Side-chain replacements in a nanobody designed against RsbS

The target was RsbS, a negative regulator of sigma-B from Actinomycetes.

Target sequence: MVEVGGVLVATLGDELDDAEALAFQHDVAARVVRERVRGVLLDISALEVVDSFISKVIGDTASVVRVLGARVAVVGMRPAVAITLVELGLPLAGVTTALTLDHGMRALTRPGDGAGLPPVGDGAARGPGTP

Starting nanobody, numbered sequentially along the chain: QVQLQESGGGLVQAGGSLRLSCAASGTISNIERMGWYRQAPGKEREFVATIRVSGGKDYADSVKGRFTISRDNAKNTVYLQMNSLKPEDTAVYYCAVNLNFRSPDDDAFDYWGQGTQVTVSS

Modelled complex:
Amino acid sequence: MVEVGGVLVATLGDELDDAEALAFQHDVAARVVRERVRGVLLDISALEVVDSFISKVIGDTASVVRVLGARVAVVGMRPAVAITLVELGLPLAGVTTALTLDHGMRALTRPGDGAGLPPVGDGAARGPGTP
Amino acid sequence: QVQLQESGGGLVQAGGSLRLSCAASGTISNIERMGWYRQAPGKEREFVATIRVSGGKDYADSVKGRFTISRDNAKNTVYLQMNSLKPEDTAVYYCAVNLNFRSPDDDAFDYWGQGTQVTVSS
């Protein structure tokens, strides 16, 4: 995982076993708190196929990041993966998505757009905001 | 309904290799997880390996590094490559599948094969 401009870029690897997939979720959450990042980009471009387990890990990771007070976007989703998520009933509701890492980065770092980044110690990160 | 057909069992000397196959057929929309279990005479059935449709693999410690699980999603077939076989690997090997999402802590399988015998002589 790499931090750029206060945004954590976390890449979900292909063919992770159950323990590795759950460890990814915990590692992202720990890094968000430790480094006090303002946003997370979940890069899933390595995934060719998803199943219900991996789909749940992606969604839960995004939800954990939001509960911790950071913004989140999923980037690099392949068309076949998107179709599978819809078919499984796991469309990542409430999660910002972007076609490219650059678009995701811009979506998370724009001032006053898309629920501006939380100030330290301010409950506004959990209140009404963008979208 | 799903039917499972195992093949590839047999007799082999210690240190040898075998490759098991299990084809799933019938009314199949999605097989989330496929796996192998084994049961030696007088013992309880034990986990060997599983693989998710996305390619994530899990192994029992006793076979890790010697056995490799794989699957062909287009054929609904799971394979178990068994190398460096030991007499302790002697058992009936069962194929199992789950069609639906299961939590990581739920090892229950929806369908089971009839099993194939693997015998490793010393």

All structures and effects were derived from computation, and none was measured in the laboratory.

The first mutant changed Gly56 to Val in the binder's CDR2, a replacement predicted to be severely damaging. The glycine had only grazed the target loop formed by Glu15, Leu16 and Asp17, and with valine no reliable complex could be modelled. Glycine has no side chain and permits unusual backbone angles, so a branched residue may have crowded the site or strained CDR2. The starting design remained the incumbent.

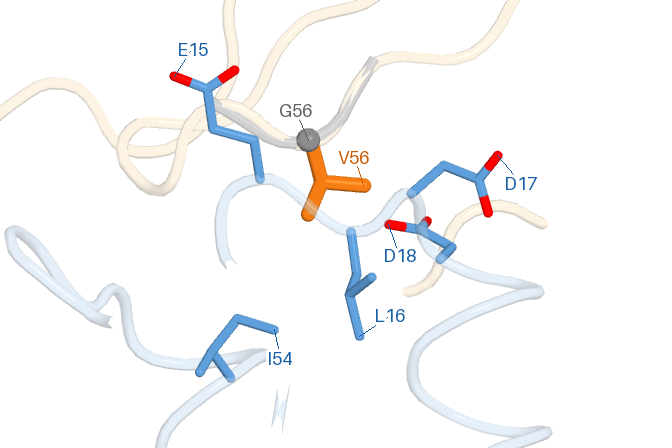
Gly56 to Val, laid onto the earlier pose near target Glu15, Leu16 and Asp17, with the old side chain in gray, the new one in orange and target residues in blue. These views use one predicted model apiece and draw its polar contacts as dashes; the text goes by what most predictions agree on, which may be fewer bonds.

Replacing Phe101 with Ala in CDR3 was predicted to be advantageous. The phenyl ring had rested against the target's helical residues Ser52, Phe53 and Lys56, whereas alanine only brushed the first two. Reduced contact does not itself explain a gain, although the ring may have fitted poorly in that setting. This mutant became the incumbent.

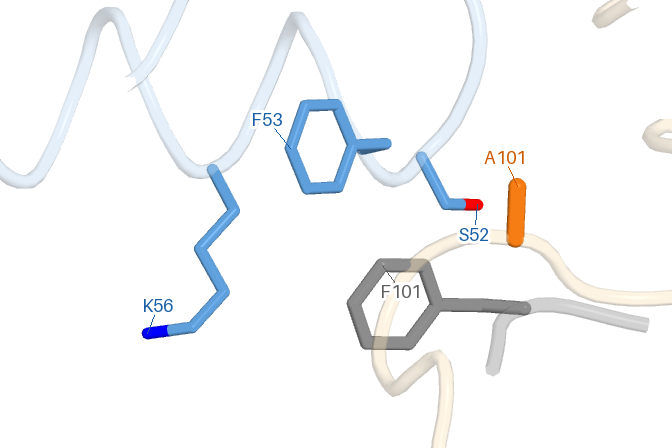
Phe101 to Ala beside target Ser52, Phe53 and Lys56.

Asn30 to Met, in CDR1, was predicted to be tolerated, with essentially no effect. Asparagine had scarcely reached the target's Leu88, and methionine packed against it. Although the two nonpolar side chains suited each other, the contact apparently added little, and Asn30 was retained.

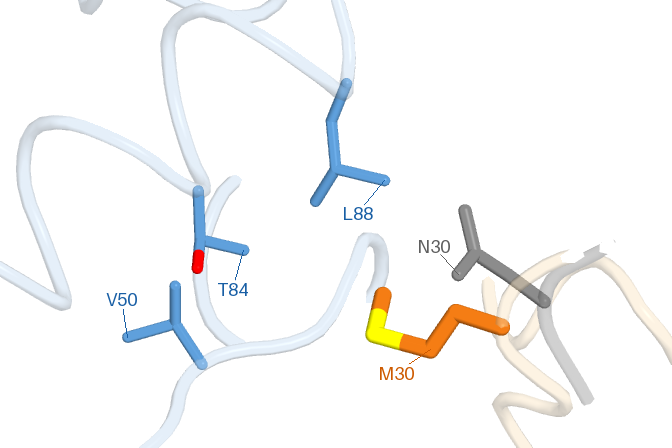
Asn30 to Met near target Val50, Thr84 and Leu88.

A mutant combining Arg33 to Glu in CDR1, Val53 to Ile in CDR2 and Ala101 to His in CDR3 was predicted to be severely damaging. It yielded no dependable pose. In the incumbent, Arg33 formed a salt bridge with the target's Asp18, Val53 lay against its Asp51, and Ala101 made only marginal contact. Reversing the charge opposite Asp18 was a plausible cause, but the three effects could not be separated.

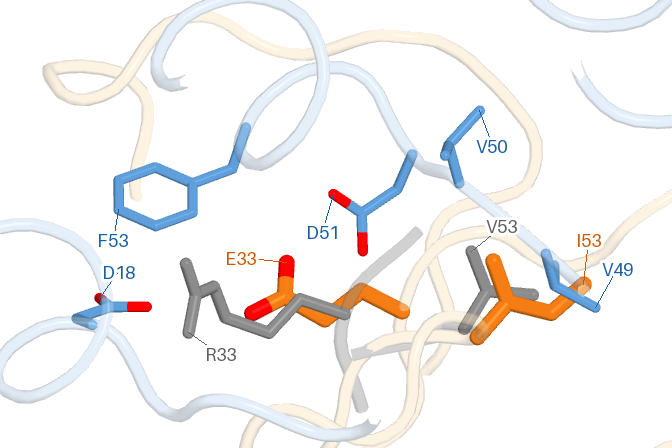
Val53 to Ile and Arg33 to Glu, with target Asp18, Val49, Val50 and Asp51.

Three CDR2 replacements, Arg52 to Gln, Val53 to Asn and Asp58 to Glu, were together also predicted to be severely damaging, and left the binding mode unresolved. The binder's Arg52 had formed salt bridges with target Asp18 and Asp51, hydrogen-bonded to the Leu16 backbone and packed against Asp51, Phe53 and Ile54. Neutral glutamine could not supply those charge pairs. The mutant also altered Val53 beside target Asp51, and Asp58, which had hydrogen-bonded to the target's Asp18 backbone, so the arginine could not be blamed alone.

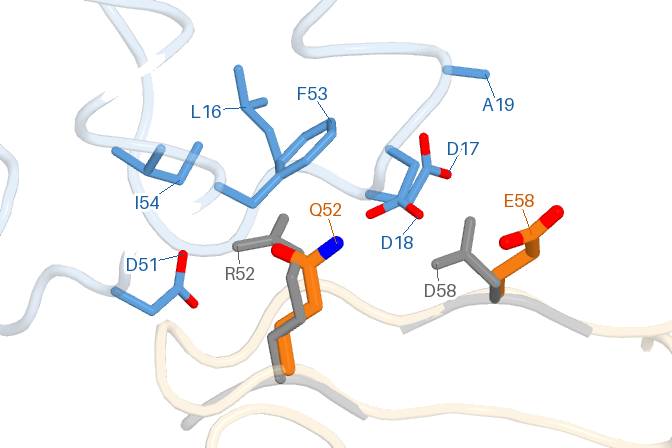
Arg52 to Gln and Asp58 to Glu, laid onto the earlier pose near target Leu16, Asp17, Asp18 and Asp51.

Ser54 to Thr, in CDR2, was predicted to be damaging. Serine had packed on the target's Val50 and hydrogen-bonded to its Asp51 through both backbone and side chain. Threonine touched both residues but made neither bond, and the binder also lost the bridge from Arg33 to Asp18 and the bond from Arg52 to Leu16. The extra methyl group probably disturbed a closely fitted polar site.

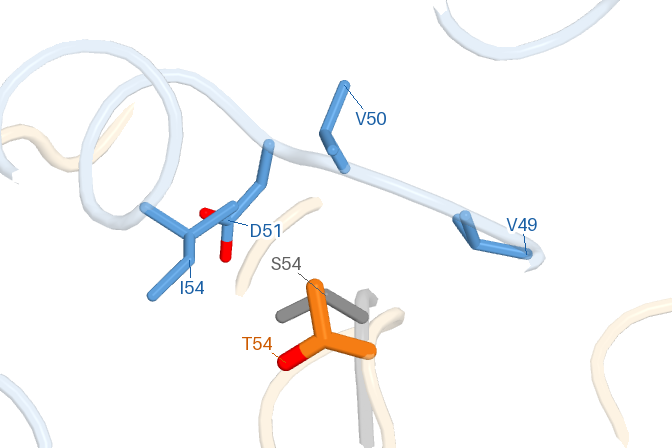
Ser54 to Thr beside target Val49, Val50 and Asp51.

For Gly56 to Arg, the predicted effect was damaging. Where glycine had made little contact, the new CDR2 arginine bridged target Asp18 and Asp51, bonded to the Leu16 backbone and packed on Ile54. These were already partners of the binder's Arg52, however. The pose shifted, Arg52 lost its bond to Leu16, and Arg33 lost its salt bridge, suggesting that the added arginine competed for an occupied site. Like valine, it fared worse than having no side chain here.

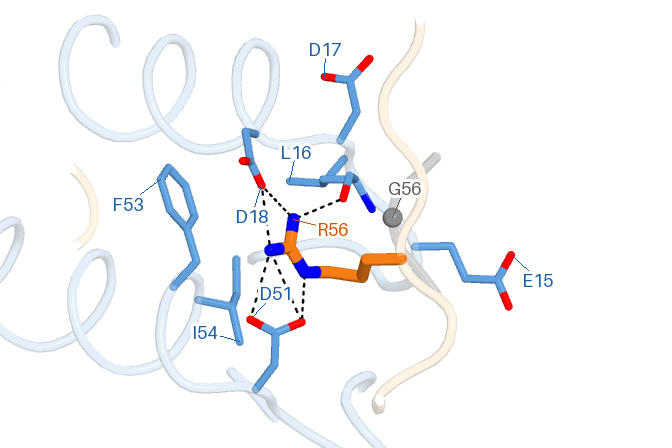
Gly56 to Arg among target Leu16, Asp18, Asp51 and Ile54.

The single CDR1 replacement Arg33 to Asn was predicted to be severely damaging. Short, neutral asparagine could not reproduce the salt bridge to the target's Asp18, and no credible pose emerged. This suggested that the incumbent relied on a long, positive side chain near that acidic residue.

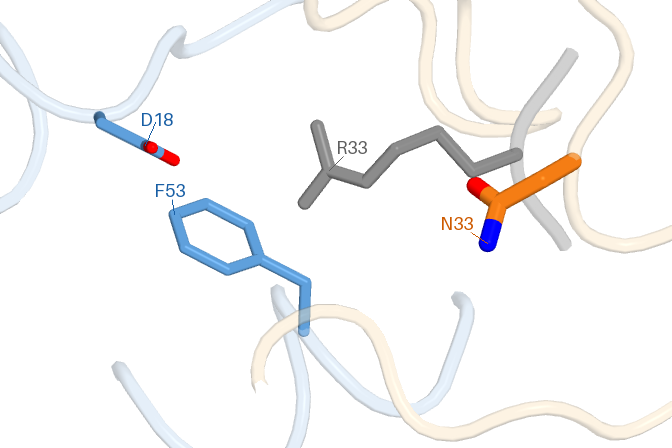
Arg33 to Asn near target Asp18 and Phe53.

Glu32 to Asp in CDR1, accompanied by Arg52 to Lys and Ser54 to Arg in CDR2, gave a mutant predicted to be severely damaging. No trustworthy complex was obtained. Glu32 had hydrogen-bonded to the side chain and backbone of the target's Ser52, while the other two residues had held its Asp51. Lysine keeps arginine's charge but offers fewer hydrogen-bonding directions, and arginine is far bulkier than serine. Any of these differences could have contributed.

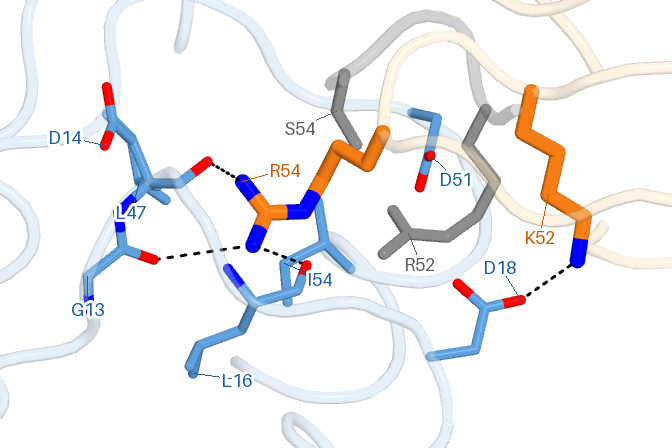
Ser54 to Arg and Arg52 to Lys, with target Asp14, Leu16, Asp18 and Asp51.

Severe damage was likewise predicted when Glu32 to Gln was joined with Ser54 to Asp and Asp58 to Ser. The original residues had hydrogen-bonded to target Ser52, Asp51 and Asp18, respectively, and the mutant could not be placed with confidence. An aspartate at binder position 54 might have been repelled by the target's Asp51, though this replacement was not isolated.

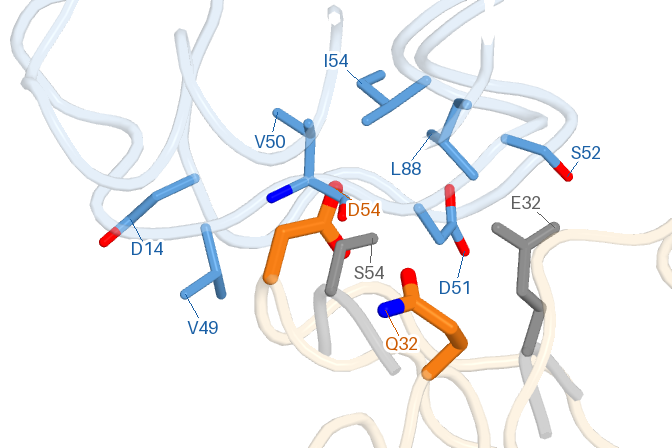
Ser54 to Asp and Glu32 to Gln near target Val50, Asp51 and Ser52.

On its own, Glu32 to Asp was predicted to be damaging. The shorter CDR1 side chain preserved both hydrogen bonds to the target's Ser52 and the packing on Asp51 and Ser52, but its carboxylate now lay close to that of Asp51. Glutamate's extra methylene presumably allowed the same bonds with less repulsion.

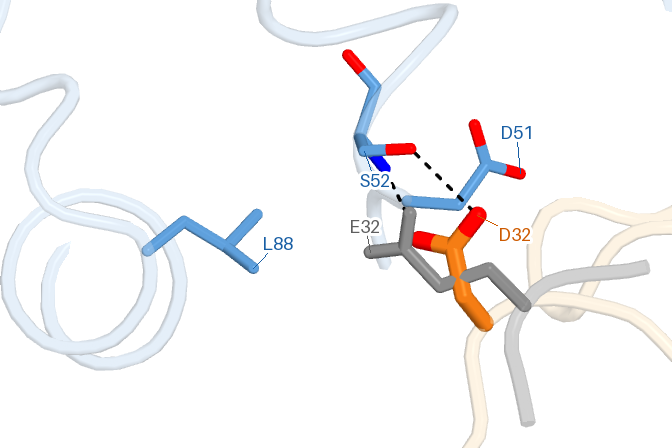
Glu32 to Asp beside target Asp51 and Ser52.

The combination of Asn30 to Phe, Val53 to Asn and Gly56 to Val was predicted to be severely damaging. The replaced residues had sat by the target's Leu88, Asp51 and Glu15 to Asp17 loop, respectively, and no convincing pose remained. Because valine at position 56 had done the same alone, little could be learned about the other two replacements.

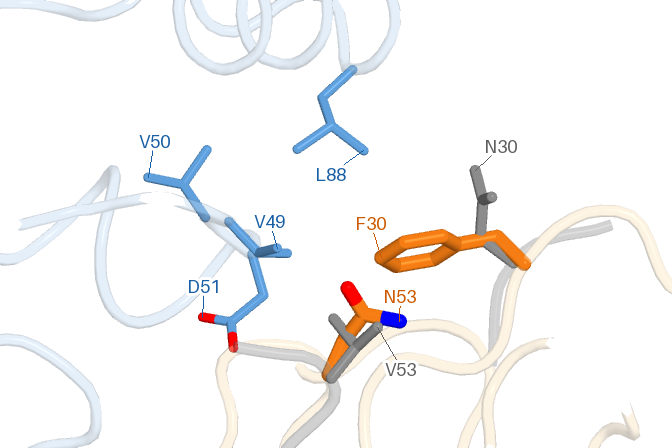
Val53 to Asn and Asn30 to Phe, laid onto the earlier pose near target Val49, Asp51 and Leu88.

Introducing Arg33 to Val, Val53 to Ile and Ala101 to Tyr together was predicted to be damaging. Isoleucine added the target's Val49 to the existing Asp51 contact, and tyrosine hydrogen-bonded to target Asp18 and packed on Phe53. However, Val33 had no stable partner, and the binder's Asp58 lost its bond to the Asp18 backbone. The new contacts seemingly did not make up for those surrendered.

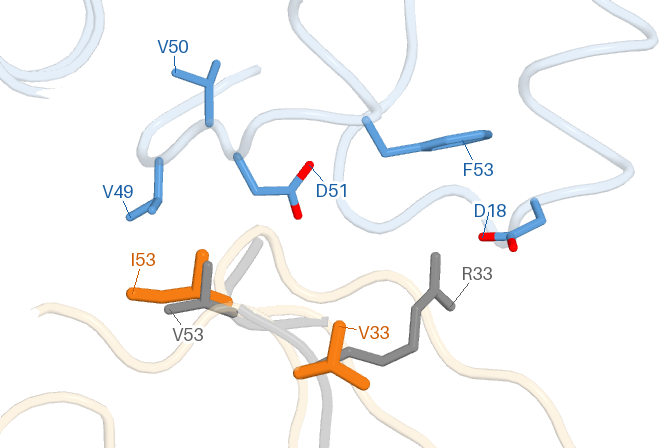
Val53 to Ile and Arg33 to Val, with target Asp18, Val49 and Asp51.

Asp105 to Ser, in CDR3, was predicted to be advantageous. Neither residue touched the target consistently, so contacts offered no explanation. Removing a negative charge may have eased the approach to an acidic surface, or altered the shape of CDR3. The mutant, carrying Ala101 and Ser105, became the incumbent.

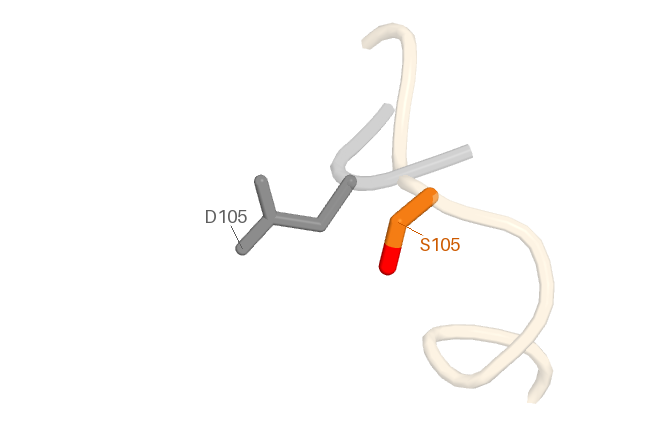
Asp105 to Ser, with no target residue near enough to be drawn.

In this background, Ala101 to Tyr was predicted to be damaging. Alanine now packed against the target's Asp51, and its backbone hydrogen-bonded to Ser52. Tyrosine gave up those interactions and lay on target Ser52, Phe53 and Lys56, as the original phenylalanine had, while the binder's Glu32 again faced the like charge of Asp51. A ring in this particular placement appeared to be unfavorable.

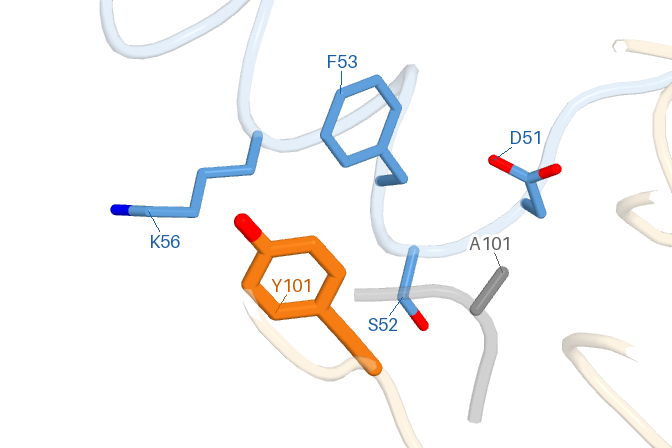
Ala101 to Tyr beside target Asp51, Ser52, Phe53 and Lys56.

Changing Asp58 to Ile in CDR2 was predicted to be severely damaging. The aspartate had been uncomfortably near target Asp17 and Asp18, yet had hydrogen-bonded to the Asp18 backbone. Isoleucine removed the repulsion but kept only the packing. The binder's Arg33 lost its salt bridge, and Arg52 lost its hold on Leu16 and Ile54. The polar bond therefore seemed to matter more than the charge conflict.

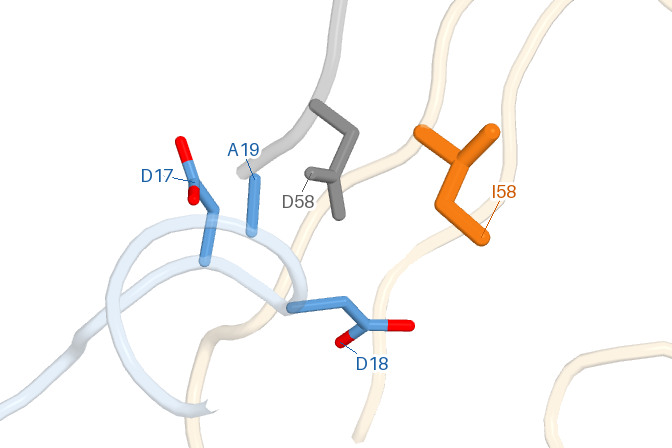
Asp58 to Ile near target Asp17, Asp18 and Ala19.

A mutant with Asp58 to Asn in CDR2, and Ala101 to Tyr and Arg102 to Asn in CDR3, was predicted to be advantageous. Asn58 kept the bond to the target's Asp18 backbone, added another to its side chain and shed the like charge. Tyr101 now hydrogen-bonded to Asp18, packed on it and on Phe53, and formed a backbone-to-backbone bond with Phe53. Asn102 packed on target Ser52 and Lys56 in place of the arginine's backbone bond to Ser52, and the binder's Pro104 gained contact with Leu22 and Phe53. Arg33 lost its salt bridge, perhaps compensated by the new donors around Asp18. No single replacement could be credited, and all three passed into the new incumbent.

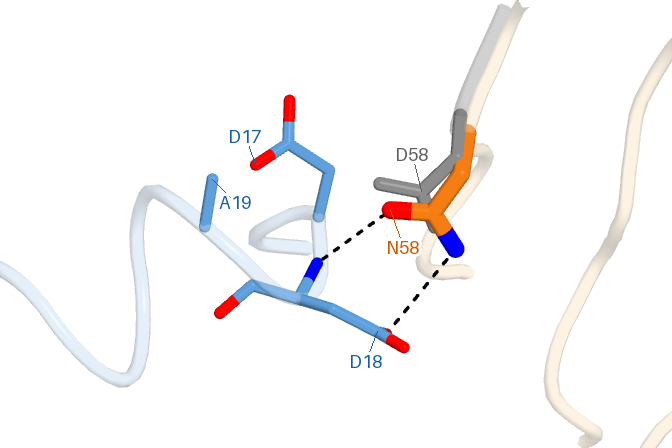
Asp58 to Asn near target Asp17, Asp18 and Ala19.

That mutant was the best design overall, with a confidently modelled interface and a large predicted advantage over the start. It differed by Asp58 to Asn, Phe101 to Tyr, Arg102 to Asn and Asp105 to Ser.

Final sequence: QVQLQESGGGLVQAGGSLRLSCAASGTISNIERMGWYRQAPGKEREFVATIRVSGGKNYADSVKGRFTISRDNAKNTVYLQMNSLKPEDTAVYYCAVNLNYNSPSDDAFDYWGQGTQVTVSS

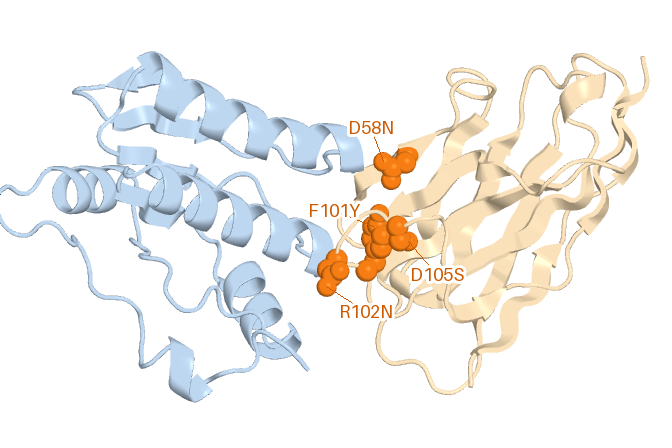
The final complex, with the target in pale blue, the binder in pale orange and side chains that differ from the start as orange spheres.

The predictions favored a binder organized around the target's Asp18 and Asp51. On the binder, this meant Arg52 bridging both acids, a small hydroxyl at 54 bonding to Asp51, glutamate at 32 reaching target Ser52, and a polar residue at 58 bonding to the Asp18 backbone, neutral asparagine in the best design. Val53 and Pro104 supplied nonpolar packing. Position 101 suited alanine, or tyrosine when accompanied by Asn58 and Asn102, and serine was preferred to aspartate at 105. Every mutant lacking Arg33 fared worse, although its salt bridge was absent from the final model. The predictions disfavored bulk at 56, branching at 54, a shortened acid at 32 and a hydrophobic residue at 58.